# A nanobody on the hydrophobic face of a DUF4926 protein

The surface covered by this nanobody was a largely hydrophobic stretch of strands and adjoining loops, with acidic side chains along one edge. It belonged to a DUF4926 domain-containing protein from Paenibacillaceae.

Target sequence: MERSIIVKFEIFDVVRLLKDFDDEGVLTGEVATIVEVYTLPREGYELEFVGEGGITKALFAVGPDDIELCI

Starting nanobody: QVQLQESGGGLVQPGGSLRLSCSASGSIDSIYLMGWYRQALGKQRELVANIIRSGRARYIDSVKGRFTISRDNAKNMVYLQMNSLKPEDTAVYFCNAIASNRDLGGRPGAYWGQGTQVTVSS

Every structure and binding effect described here was computed, and none was measured. Residues were numbered sequentially along each chain, without an antibody numbering scheme. Each step mutated the incumbent, the best nanobody so far, and was compared with it. Residues belong to the nanobody unless marked as the target's.

## CDR2 and the patch around target F12

Step 1 combined N50->D, S54->T and I98->Y. N50 had rested on target F12, S54 had grazed target E48, and I98 in CDR3 had packed against target V14. The variant came out far behind in the prediction. It had no reliable pose, so a new charge beside an aromatic ring and extra bulk at position 98 remained only possible causes.

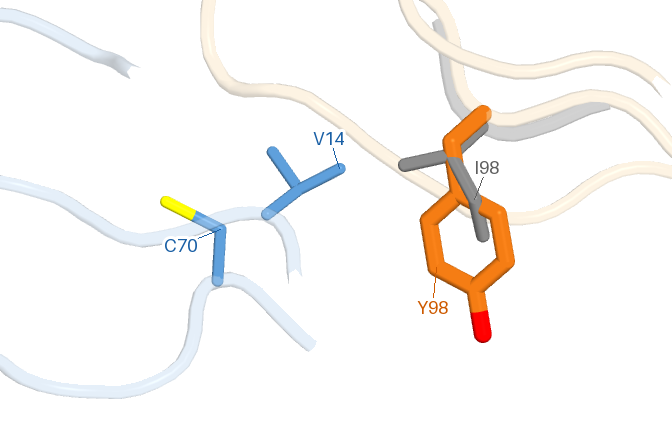
I98->Y near target V14 and C70, with the variant laid onto the earlier pose (old side chain gray, new one orange, target residues blue). Throughout, dashed lines are the polar contacts of just the one model drawn; the description keeps to bonds found in a majority of the models.

Step 2 tried R56->L alone. The arginine had packed on target F12, hydrogen-bonded to the backbone of target V35 and formed a salt bridge with target E36. The prediction came out about level, and the incumbent stayed. Leucine kept only the F12 contact, and R58 lost its hydrogen bond to the backbone of target I11. These polar links apparently added little, perhaps because water competes for them.

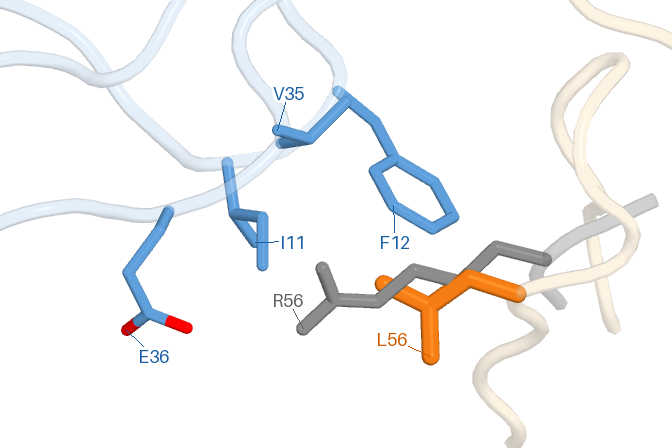
R56->L with target I11, F12, V35 and E36.

Step 3 paired I52->L with R58->V. I52 had touched target F12 and T33, while R58 had lain against target I11 and F12 and bonded to the I11 backbone. This pair came out behind. No trustworthy pose emerged, leaving it unclear whether the reshaped side chain or the shortened one was responsible.

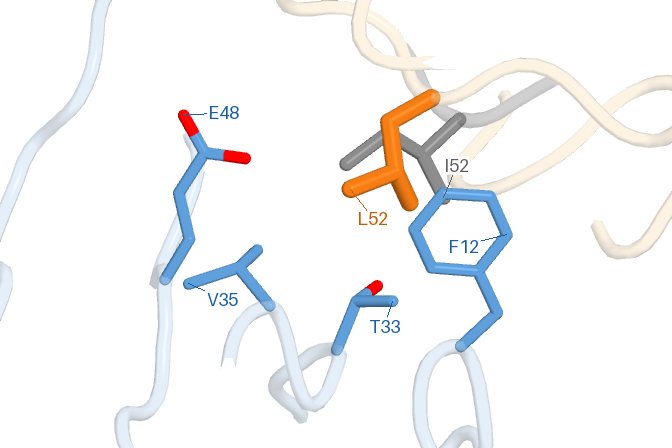
I52->L with target F12, T33, V35 and E48.

## CDR1 and the edge at target V50

In step 4, Y32->D replaced a CDR1 ring that had covered target V14 and V31. The prediction put it behind the incumbent. Its placement was uncertain, but swapping a broad ring for a small charged group probably left those valines poorly covered.

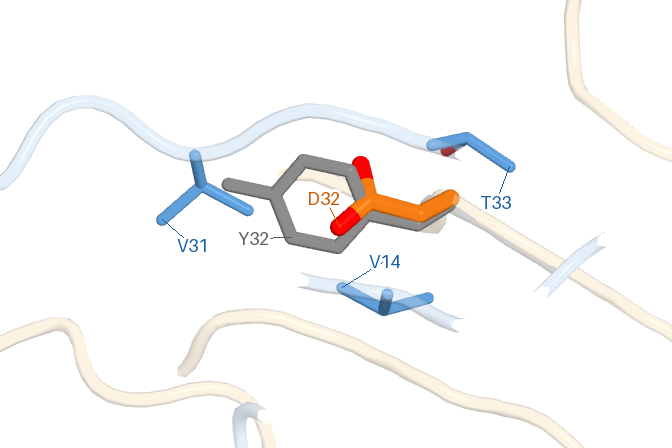
Y32->D near target V14, V31 and T33, with the variant laid onto the earlier pose.

Step 5 brought S30->K and R53->A. S30 had made no steady contact, and R53 in CDR2 had leaned on target V50. The variant came out far ahead in the prediction and became the incumbent. K30 packed on target V50 and G51 and hydrogen-bonded to the V50 backbone. A53 still touched V50, and its backbone now bonded to target E48. Y32 also reached V50, I52 shifted from target T33 to V35, and R58 lost its bond to target I11. A longer residue at 30 and a smaller one at 53 may have let both loops settle closer, though neither mutation was tested alone.

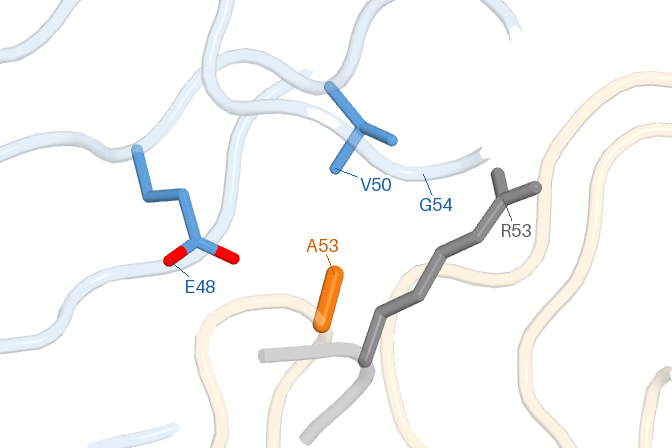
R53->A with target E48, V50 and G54.

Step 6 made K30->R, replacing the lysine that lay on target V50 and G51. The outcome was essentially a tie, so lysine stayed. Arginine kept that packing and the backbone bond and also reached target E52, while R58 regained its bond to target I11. Either long, basic side chain seemed to serve.

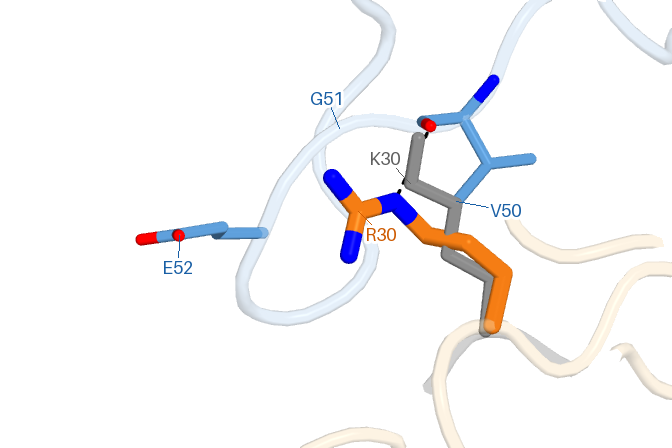
K30->R with target V50, G51 and E52.

## Along CDR2

Step 7 combined I52->L, A53->Y and R56->V. I52 had packed on target F12 and V35, A53 had met target E48 and V50, and R56 had engaged target F12, V35 and E36. Together they came out far behind. L52 added target T33, Y53 traded the E48 bond for packing and a backbone bond at target G54, and V56 kept only F12. Y32 gained target T33 but left target V14, and R58 left target I11. The large ring at 53 may have displaced the loops, although the other mutations could have contributed.

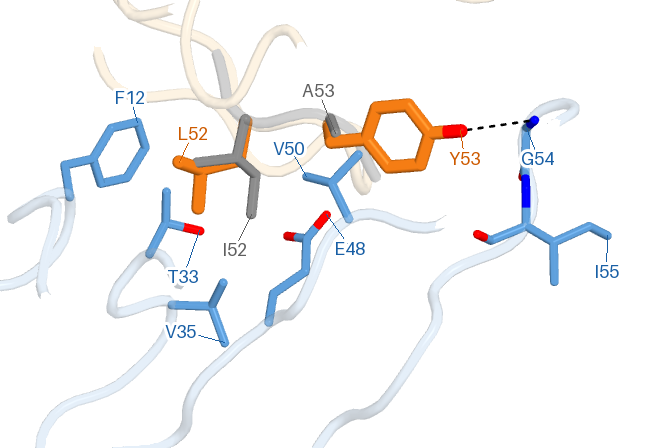
A53->Y and I52->L with target F12, T33, V35, E48, V50, G54 and I55.

Step 8 joined S54->Y to P108->V. In the incumbent, S54 had bonded to target E48 through both backbone and side chain, and P108 in CDR3 had sat on target V31 and C70. The prediction left this variant far behind. Y54 lay on target F12, V108 touched only V31, and the E48 bonds from positions 53 and 54 vanished. Losing that polar anchor was a plausible cause.

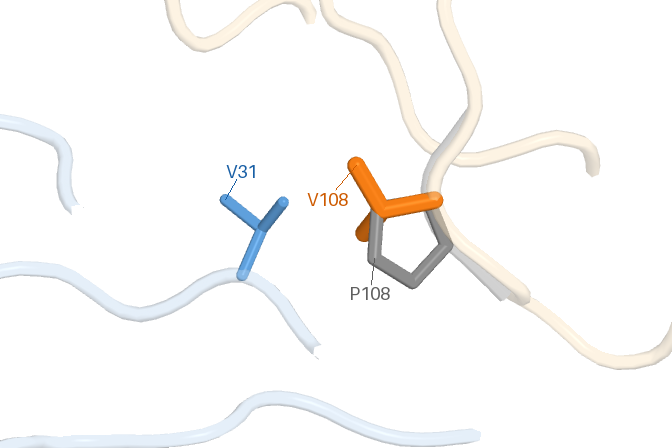
P108->V beside target V31, with the old binder laid onto the new pose.

Step 9 tested I51->Y, at a residue that had only brushed target F12. It came out far behind. Tyrosine likewise made little contact, and Y32 lost target V14. Position 51 usually faces a nanobody's core, so the ring may have disturbed the support beneath the loops.

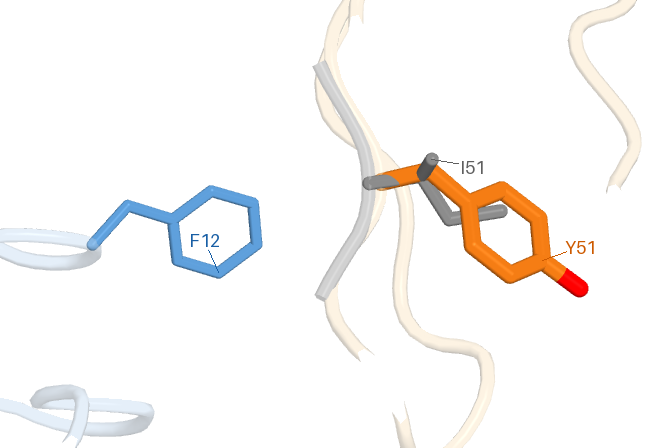
I51->Y near target F12.

Step 10 introduced I28->V, I52->T and R58->Y. I28 had no lasting contact, I52 had touched target F12 and V35, and R58 had touched target I11 and F12. In the prediction, the trio came out behind. V28 stayed clear of the target, T52 kept both contacts, Y58 lost I11, and R56 gained packing on V35. A polar hydroxyl in a hydrophobic patch, or the uncovered I11, might explain the drop.

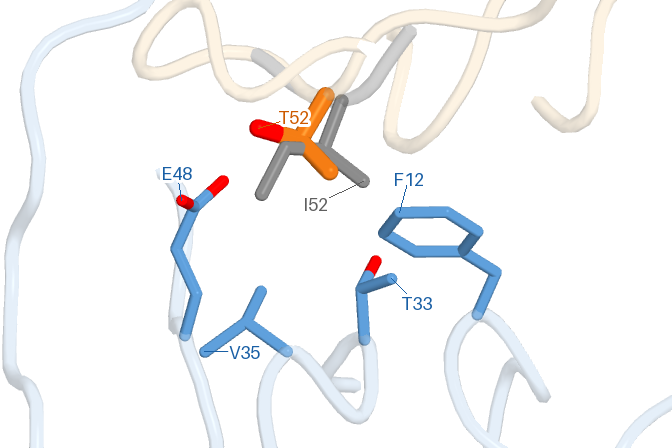
I52->T with target F12, T33, V35 and E48.

Step 11 made I52->V, again over target F12 and V35, and D103->E, at a CDR3 position without steady contact. The variant came out roughly even and was not kept. V52 held both contacts and added target E48, while E103 remained unengaged. A slightly smaller hydrophobic side chain appeared sufficient at 52.

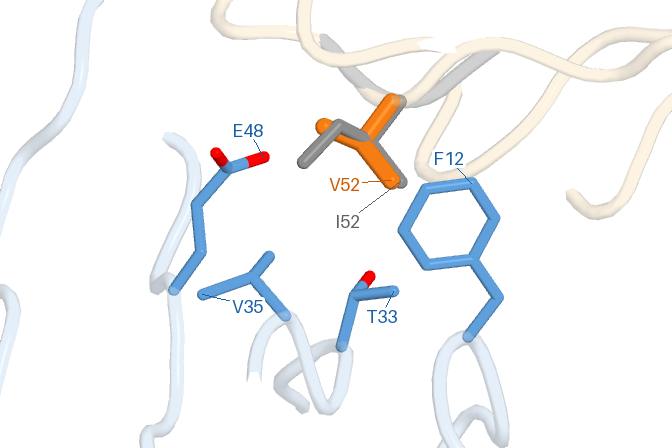
I52->V with target F12, T33, V35 and E48.

Step 12 combined S54->T, R56->H and A57->Y. S54 had bonded to target E48, R56 had engaged target F12, V35 and E36, and A57 had scarcely met F12. The result came out far behind the incumbent. T54 kept the E48 bonds and added packing there, H56 packed on F12 and V35 without polar links, and Y57 stayed peripheral. Y32 lost target V50. These changes did not clearly explain so large a fall.

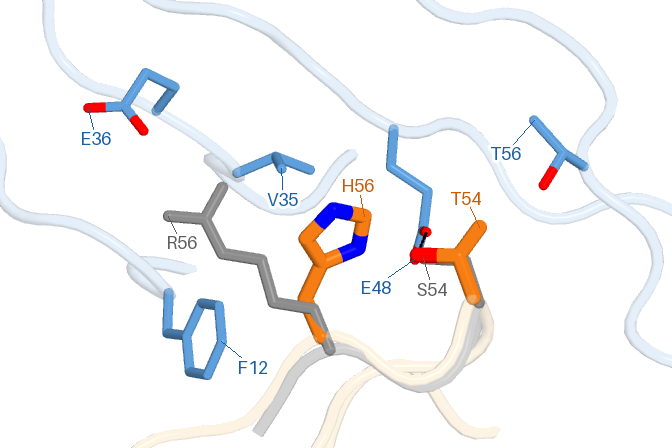
R56->H and S54->T with target F12, V35, E36, E48 and T56.

## CDR3 and the target's C-terminus

Step 13 tried P108->V by itself, replacing the proline on target V31 and C70. It came out ahead in the prediction and was carried forward. Valine touched the same residues, so any advantage probably lay in a closer hydrophobic fit or a freer backbone. This also pointed to S54->Y as the likely liability in step 8.

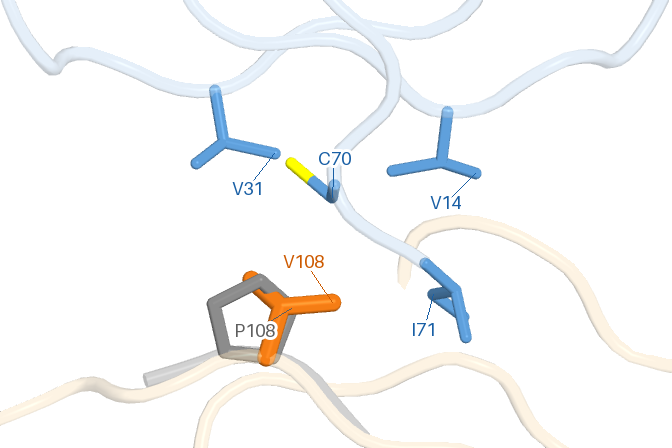
P108->V with target V14, V31, C70 and I71.

Step 14 made A110->S, where alanine had just brushed target I71. The prediction was nearly unchanged, and alanine stayed. Serine made no steady contact, and framework N73 lost a hydrogen bond to the backbone of target G54. Neither interaction seemed important.

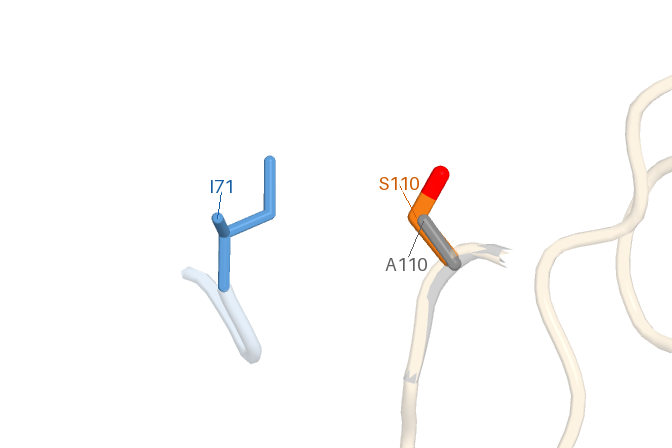
A110->S near target I71.

Step 15 combined L33->V, I52->V and G109->I. L33 in CDR1 had packed on target F12, I52 had by then touched target F12, V35 and E48, and G109 had grazed target I71. This set came out ahead, and all its mutations entered the incumbent. V33 only skimmed target F12, V14 and T33, V52 added target T33, and R56 gained packing on V35. I109 remained marginal. Smaller side chains may have let F12 nestle better, but no single mutation could be credited.

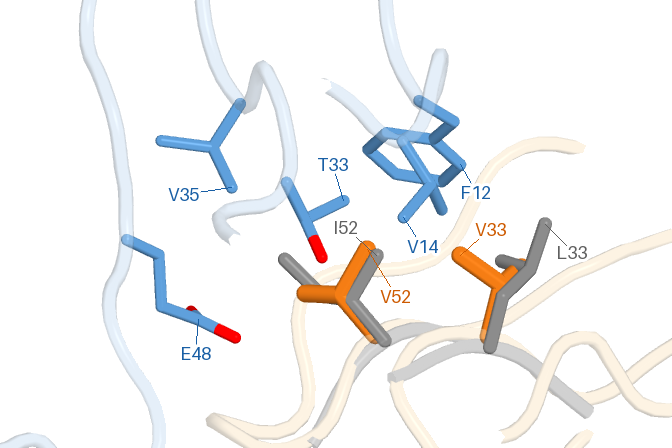
I52->V and L33->V with target F12, V14, T33, V35 and E48.

Step 16 tried N50->F, R56->K and V108->K. N50 had touched target F12, R56 had packed on F12 and V35 and bonded to the V35 backbone, and V108 had covered target V31, C70 and I71. The variant came out far behind, without a dependable pose. Crowding at F12 and a charge on the hydrophobic C-terminal patch were both plausible causes.

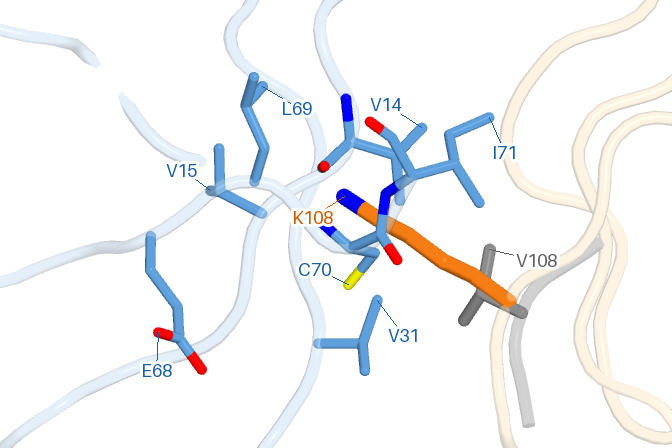
V108->K near target V14, V15, V31, E68, L69, C70 and I71, with the variant laid onto the earlier pose.

## What the target wants

The best design was the step 15 nanobody, carrying S30->K, L33->V, I52->V, R53->A, P108->V and G109->I. It came out far ahead of the start in the prediction, with a confidently modelled interface.

Final nanobody: QVQLQESGGGLVQPGGSLRLSCSASGSIDKIYVMGWYRQALGKQRELVANIVASGRARYIDSVKGRFTISRDNAKNMVYLQMNSLKPEDTAVYFCNAIASNRDLGGRVIAYWGQGTQVTVSS

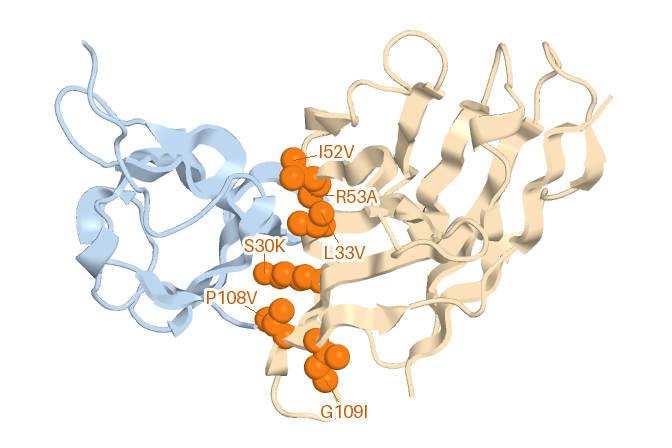
The final complex, with the target pale blue, the binder pale orange and side chains differing from the start as orange spheres.

The predictions favored close hydrophobic coverage. Target F12 was surrounded by N50, V52, R56 and R58, with valine or isoleucine suiting position 52 and leucine tolerated at 56 in the starting design. Y32 covered target V14, V31 and V50, while I98 and V108 covered the patch running from target V14 and V31 to C70 and I71. At the edge, the predictions favored lysine or arginine at 30 to reach the backbone of target V50, alongside small residues at 53 and 54 that bonded to target E48. The salt bridge to target E36 appeared dispensable.

The clearest things to avoid were aspartate at 32 and tyrosine at 51. Tyrosine at 53 or 54, leucine or threonine at 52, replacements for N50 or R58, and lysine at 108 were also disfavored, though only in combination with other mutations.